The target is a metallophosphoesterase family protein from Burkholderia cenocepacia.

Target sequence: MRYAVFSDAHGRLRHIDAVLNEADRLGVAGVISIGDLIDVKLSKTFQSRIRLPVAEVADHVSEVANLTAHCVRIRGNQEERFLRVARVDELTTSEAMLFLGPFEFNLPGYRFAHGHQFNWCHINECLRYPEVGMNVETLFHGHRHRRQILRRPRCARASDRYEEVDIVLNRPIELLSSEQTLVDVGPLFVDGVWVLFDAEAGTVTYLRSDSPS

Starting minibinder sequence: DDYIRDILKLLLRVLKEMLEAVRDSDNPELKEFLEEAIEILEKALERMDDDDDDDDDDRYEELIEQVMDFLEAAQNYHPIDYKDYLKTIRRSRN

Co-folded model of the target and the binder:
Amino acid sequence: MRYAVFSDAHGRLRHIDAVLNEADRLGVAGVISIGDLIDVKLSKTFQSRIRLPVAEVADHVSEVANLTAHCVRIRGNQEERFLRVARVDELTTSEAMLFLGPFEFNLPGYRFAHGHQFNWCHINECLRYPEVGMNVETLFHGHRHRRQILRRPRCARASDRYEEVDIVLNRPIELLSSEQTLVDVGPLFVDGVWVLFDAEAGTVTYLRSDSPS
Amino acid sequence: DDYIRDILKLLLRVLKEMLEAVRDSDNPELKEFLEEAIEILEKALERMDDDDDDDDDDRYEELIEQVMDFLEAAQNYHPIDYKDYLKTIRRSRN
């Protein structure tokens, strides 16, 4: 069973379409969006006494909802913020399903979550990661907008350091059951990079799919 | 101003439309889940309208999460244990 996994599309329709077309060509068993499918246009400091029309809050809501109707859609911080600021009664049911996704999705040995719900460890500007319990084998996440794979032995202490794994596009990386692995899928909206996850082989491969013109 | 109320209203609308869409299907467990979830959400909204604010926030959030998990499973054709969802939702009723 293989899965297409992408994160942080932020409303970039052409990048979403390119992932879905390639996922279809590869015959994946499912497509998983790790959240932030839409982009709230309002600044983080914006406050309003009333809710705003959908069109003022985000672009392409209907189109993103339609394109991703058959994806697993994990809720990111952008979806949560949309629910707080938009006139949600304007949404059709199809559009509403875009925002009513779960906080996480799970397969045996594999956890998928956006990441905004975790505490984050900040070692330096380049080494930042979510804190999870040692019982988690593999976490797929996004949120930080940076491709990164970190791993450490499952017998390690929570204070032990992670080793960063070099990512090369199109080269499979093994997910070992003896290790805890954090897979930052990275931001789809930046360069169209996503992850092919092979659950049977226990591998992840970063792929780039260009949008058709 | 009431984030939880707005989410409950949205969920209620989605569940009612789903129940209408499956009215003619031969899946009594799905219909039972939808009917009971709708009733629980309607009662939750009534309690919020009675200005009994904030004493059940954790339960409302748990109810919302359980219904959202159900919607994801139903949409993606995962195996659905309706009895397990019903037990969880019934516990959130109080």

All structures and binding outcomes described here come from computation, and none is measured.

## Trial 1

Swapping E to I at position 72 leaves predicted binding about the same. In the binder's third helix, E72 rests against target V72, P102 and F105, whereas I72 keeps only P102. The binder shifts on the target, and its N76 also loses contact with target V72. A negative charge therefore seems dispensable here, although a branched hydrocarbon offers no advantage. The starting design remains the current lead.

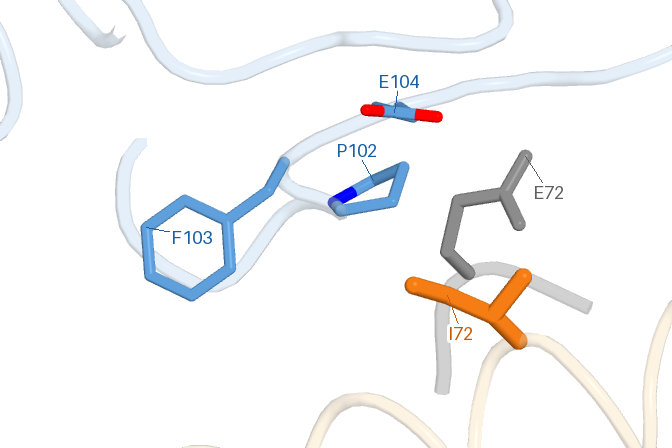
E to I at position 72 near target P102, F103 and E104, with the old binder overlaid on the new placement, the old side chain in gray, the new one in orange and target residues in blue. In every panel, a dashed line is a polar contact in that particular model; only those that persist from model to model count as bonds in the text.

## Trial 2

With L to F at position 10, E to D at position 17 and E to D at position 65, the design is predicted to bind far worse. In the current lead's first helix, L10 lies against target A96 and L100, and E17 hydrogen bonds to target T93. Binder E65, in the third helix, only grazes target F103. The variant cannot be placed reliably on the target. An aromatic ring may crowd the space that leucine fills, but this trial cannot separate the three swaps, and none is kept.

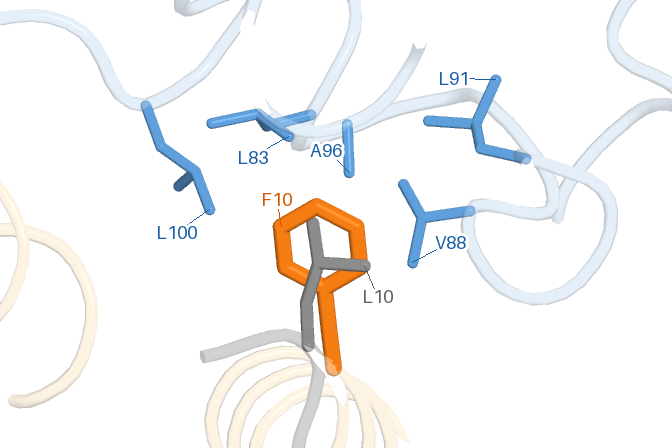
L to F at position 10, shown with target L83, V88, L91, A96 and L100.

## Trial 3

Pairing L to Q at position 10 with E to Y at position 65 is predicted to impair binding severely. Again, no dependable complex emerges. Glutamine would bring a polar amide to the nonpolar surface of target A96 and L100, while tyrosine would add bulk beside target F103. This trial and the previous one are consistent with a need for leucine at binder position 10, but both also alter position 65, so the cause stays uncertain. Both swaps are dropped.

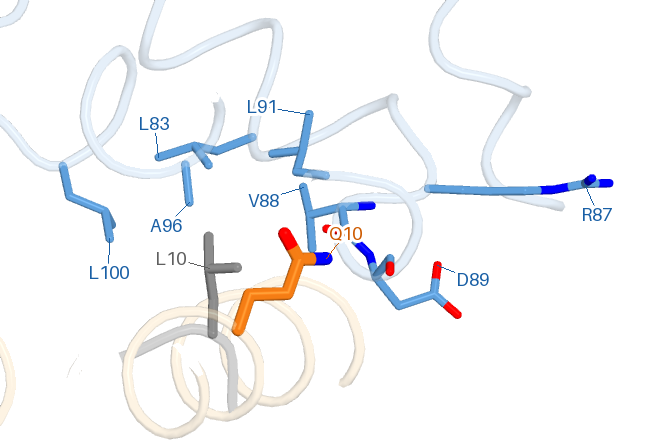
L to Q at position 10, overlaid on the earlier design's placement, with target L83, R87, V88, D89, L91, A96 and L100.

## Trial 4

After a swap of E to K at position 72, the design is predicted to bind worse. The glutamate's contacts with target V72, P102 and F105 have no counterpart to inspect, because the variant's position on the target is uncertain. Since uncharged isoleucine is tolerated, the trouble probably lies in lysine's length or positive charge, perhaps because target R73 is nearby. The current lead is unchanged.

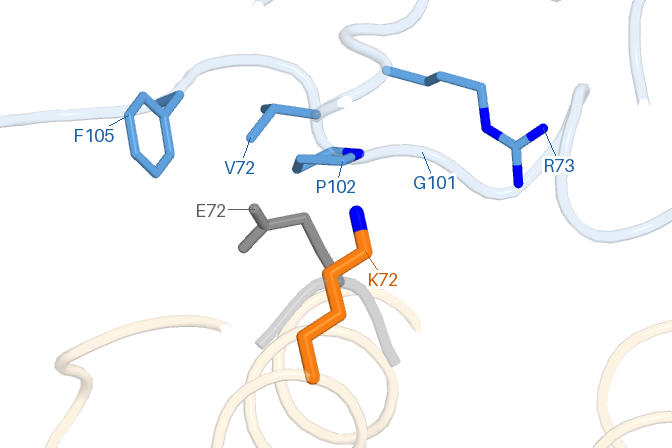
E to K at position 72, overlaid on the earlier design's placement, with target V72, R73, G101, P102 and F105.

## Trial 5

On its own, E to D at position 17 is predicted to improve binding. Aspartate preserves the hydrogen bond to target T93 and also nestles against that residue. Being one methylene shorter, it may hold the same carboxylate in a snugger, less flexible arrangement. The result suggests that the loss in trial 2 comes from the swaps at position 10 or 65. The D17 variant becomes the current lead.

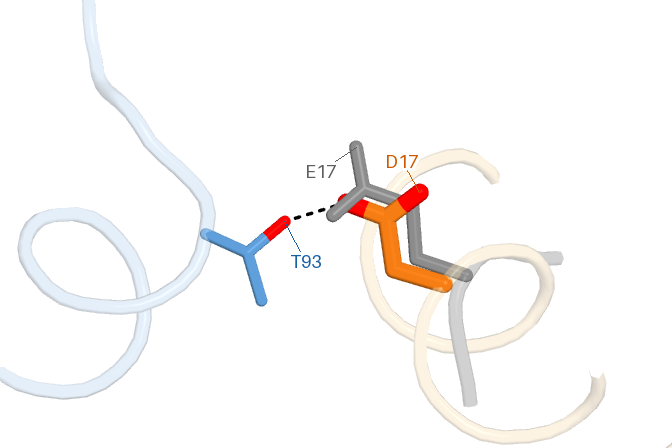
E to D at position 17, shown with target T93.

## Trial 6

The combination of E to Q at position 65 and E to K at position 72 is predicted to bind worse. In the current lead, E65 now forms a salt bridge with target R75 and leans on target F103. Q65 gives up the salt bridge, but touches target P102 and F103 and hydrogen bonds to the F103 backbone. K72 retains target V72 and P102 while losing F105, and binder L71 parts from target M97. Lysine alone is unfavorable in trial 4, so it may account for the decline, leaving the effect of Q65 unresolved. Neither swap is adopted.

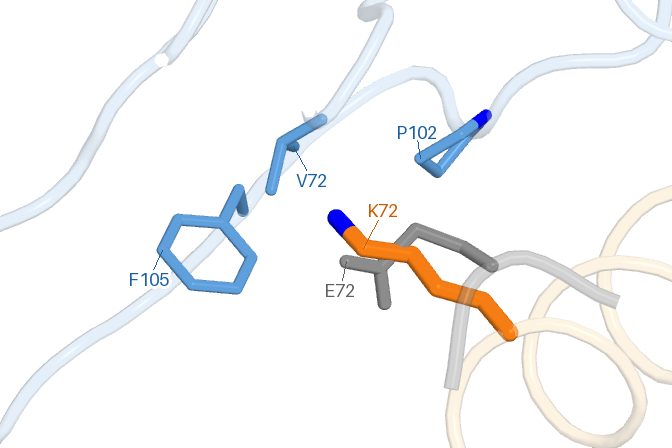
E to K at position 72, shown with target V72, P102 and F105.

## Trial 7

Predicted binding is essentially unchanged by N to T at position 76. Both side chains meet target V72 from the end of the binder's third helix, suggesting that either small, uncharged polar residue can serve. Binder Q75 loses its hydrogen bond to the backbone of target A69 at no evident net cost. The current lead keeps N76.

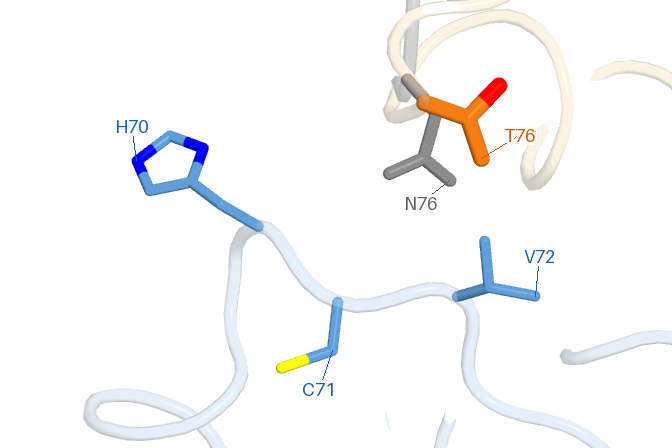
N to T at position 76, shown with target H70, C71 and V72.

## Trial 8

A design with E to N at position 72 is predicted to bind better. Where glutamate touches target V72, P102 and F105, asparagine sits against G101 and P102 and hydrogen bonds to the backbone of target L100. Binder M68 meanwhile loses contact with target R75. A short, neutral amide may suit the exposed backbone of this target loop better than isoleucine, whose side chain cannot hydrogen bond, or the longer, charged glutamate and lysine. N72 is carried forward.

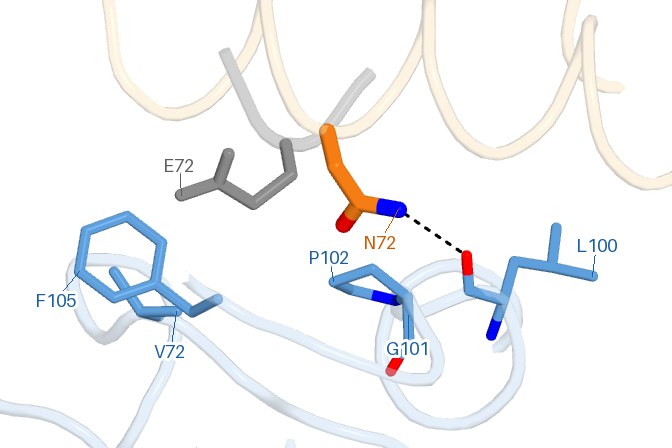
E to N at position 72, shown with target V72, L100, G101, P102 and F105.

## Trial 9

Changing V to N at position 14 is predicted to impair binding greatly. Binder V14 sits in the first helix against target T93, close to the nonpolar A96, M97 and L100. With asparagine, the model finds no reliable arrangement of the two proteins. A likely explanation is that burying an amide here costs it its water without supplying suitable hydrogen bond partners. Valine stays.

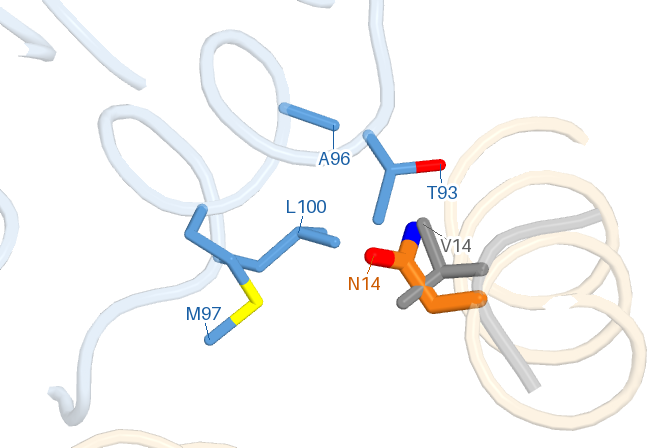
V to N at position 14, shown with target T93, A96, M97 and L100.

## Trial 10

With I to E at position 7, the binder is predicted to bind much worse. In the current lead, I7 of the first helix presses against target L83, while the variant has no well-defined binding arrangement. Placing a carboxylate among target L83 and L100 is probably too costly, even with target R75 in the vicinity. The swap is discarded.

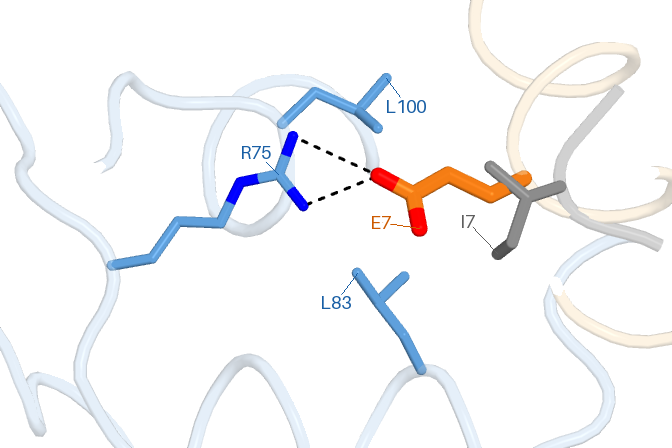
I to E at position 7, shown with target R75, L83 and L100.

## Trial 11

Together, D to I at position 6 and A to Y at position 74 are predicted to improve binding. I6 loses the aspartate's salt bridge with target R51, but still lies against that residue and also reaches target V88. Binder D2 takes over the salt bridge. Position 74, in the third helix, makes no persistent target contact with either side chain.

Elsewhere, binder Y3 gains contact with target E80 and binder E65 with target P102. Binder N72 loses its contact with target G101 and its bond to the L100 backbone, so that bond appears dispensable. Extra nonpolar contact with the charge pair preserved is a plausible explanation for the gain, although neither swap is tested alone. Both enter the current lead.

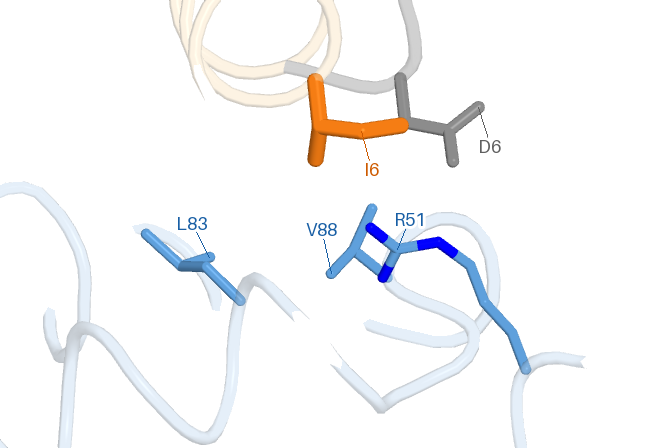
D to I at position 6, shown with target R51, L83 and V88.

## Trial 12

The variant carrying I to L at position 7 and N to D at position 76 is predicted to bind far worse. L7 touches target L83, as isoleucine does. In the current lead, N76 lies along target H70, C71 and V72 and hydrogen bonds to the C71 backbone, whereas D76 merely brushes H70.

The salt bridges from binder D2 to target R51 and from binder E65 to target R75 disappear, as does the contact of binder I6 with R51. New interactions of binder I6, L10 and E61 with target L83, L91 and R75, respectively, do not make up the loss. A charge may be unwelcome at position 76, where neutral threonine is tolerated, but leucine's different branching could also disturb the fit. Both swaps are set aside.

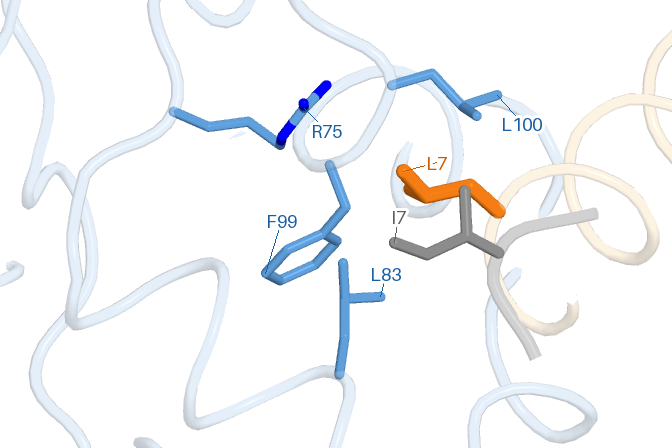
I to L at position 7, shown with target R75, L83, F99 and L100.

## Trial 13

Swapping A to G at position 73 is predicted to impair binding markedly. Neither residue makes a lasting target contact, so direct interactions do not explain the result. Binder Y3 loses target E80, and binder E65 loses both target P102 and its hydrogen bond to the F103 backbone, while binder D17 gains contact with target T93. Glycine favors helices much less than alanine does and may loosen the third helix. The current lead retains A73.

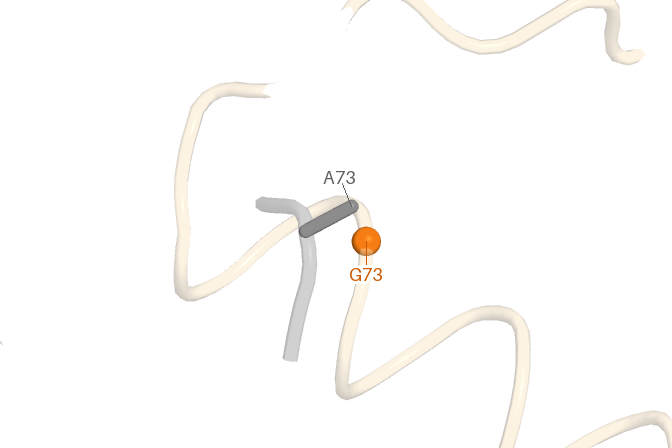
A to G at position 73, with no target residue near enough to be drawn.

## Trial 14

With M to A at position 68, D to Q at position 69 and Q to A at position 75, the design is predicted to bind better. All three sit in the third helix. M68 spans target R75, L100, G101 and P102, of which A68 keeps only P102. D69 scarcely reaches target P102 and E104, while Q69 rests on P102 and hydrogen bonds to the E104 backbone. A75 preserves a backbone hydrogen bond to target H70, but sheds the glutamine's interactions with target A69, R73 and M97.

Binder V14 now meets target L100, and binder E65 gains a bond to the target's E104 backbone while losing its salt bridge with R75. Binder N72 loses a bond to the target's R73 backbone, and binder N76 leaves target H70. Smaller side chains may let the helix settle more comfortably, and Q69 removes a negative charge near target E104, but the contributions cannot be separated. All three swaps are carried forward.

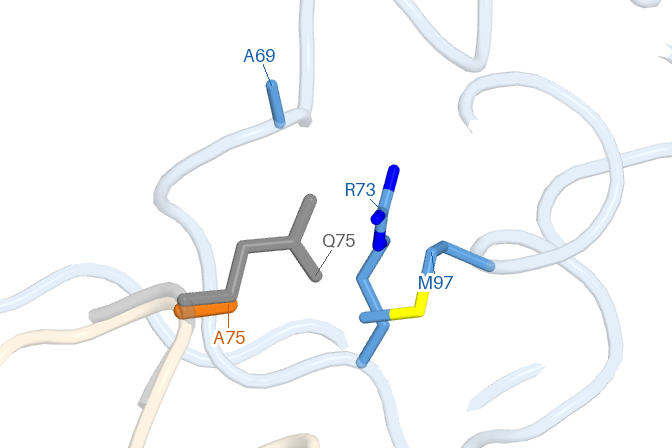
Q to A at position 75, shown with target A69, R73 and M97.

## Trial 15

Combining L to M at position 11 with N to T at position 76 makes no appreciable difference to predicted binding. In the first helix, M11 meets target L100 just as leucine does. T76 lacks the asparagine's hydrogen bond to the target's C71 backbone, but lies against C71 and V72, and binder L71 gains contact with target L100. As in trial 7, threonine appears to be an adequate substitute. The current lead stands.

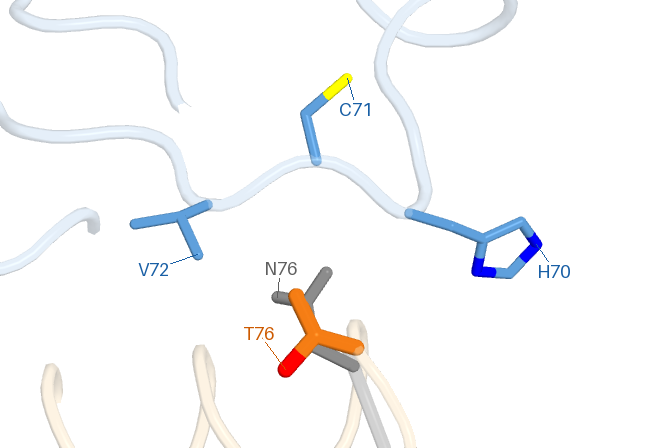
N to T at position 76, shown with target H70, C71 and V72.

## Trial 16

Alone, L to M at position 11 is predicted to bind about as well as the current lead. Methionine maintains the contact with target L100, and binder L71 again reaches that residue. Either nonpolar side chain seems able to cover this spot, which also argues against large opposing effects in trial 15. L11 is kept.

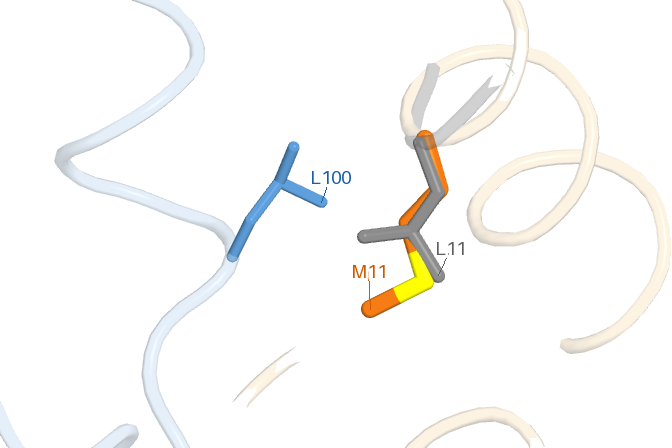
L to M at position 11, shown with target L100.

## The final design

The best design overall comes from trial 14 and is predicted to bind far better than the start, with a confidently modelled interface. It carries I6, D17, A68, Q69, N72, Y74 and A75.

Final sequence: DDYIRIILKLLLRVLKDMLEAVRDSDNPELKEFLEEAIEILEKALERMDDDDDDDDDDRYEELIEQVAQFLNAYANYHPIDYKDYLKTIRRSRN

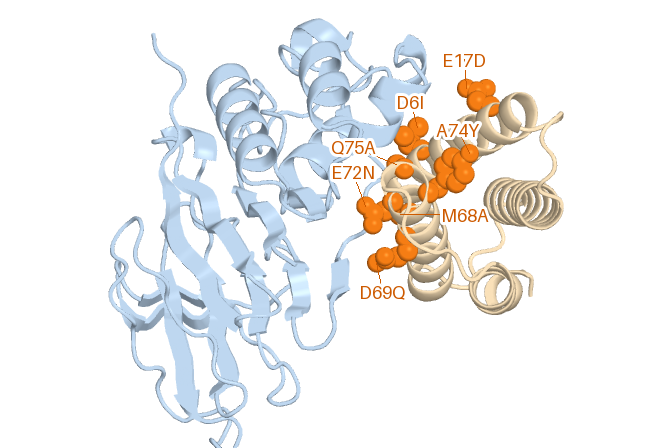
The whole final complex, with the target in pale blue, the binder in pale orange and side chains that differ from the start as orange spheres.

## What the target wants from a binder

The predictions favor a nonpolar face on the first helix, with binder I6, I7, L10, L11 and V14 covering target L83, V88, T93, A96 and L100, and binder Y3 lying across target E80, L83 and R84. Position 11 accepts leucine or methionine. Polar contacts border this face: binder D2 pairs with target R51, binder R13 bonds to the target backbone at D89 and L91, and aspartate is preferred to glutamate at position 17, opposite target T93.

Along the third helix, the predictions favor polar groups that can meet the target's loop backbone. Binder E65 and Q69 do so at target F103 and E104, N72 sits against target V72 and P102, and position 76 takes asparagine or threonine beside target C71. Binder L71 adds nonpolar contact with target M97. Alanines at positions 68 and 75 are supported only as a set with Q69, and I6 only together with Y74.

The clearest things to avoid are glutamate at position 7, asparagine at 14, lysine at 72 and glycine at 73. Phenylalanine or glutamine at 10, aspartate or tyrosine at 65, leucine at 7 and aspartate at 76 also warrant caution, although their predicted losses occur only in combination with other swaps.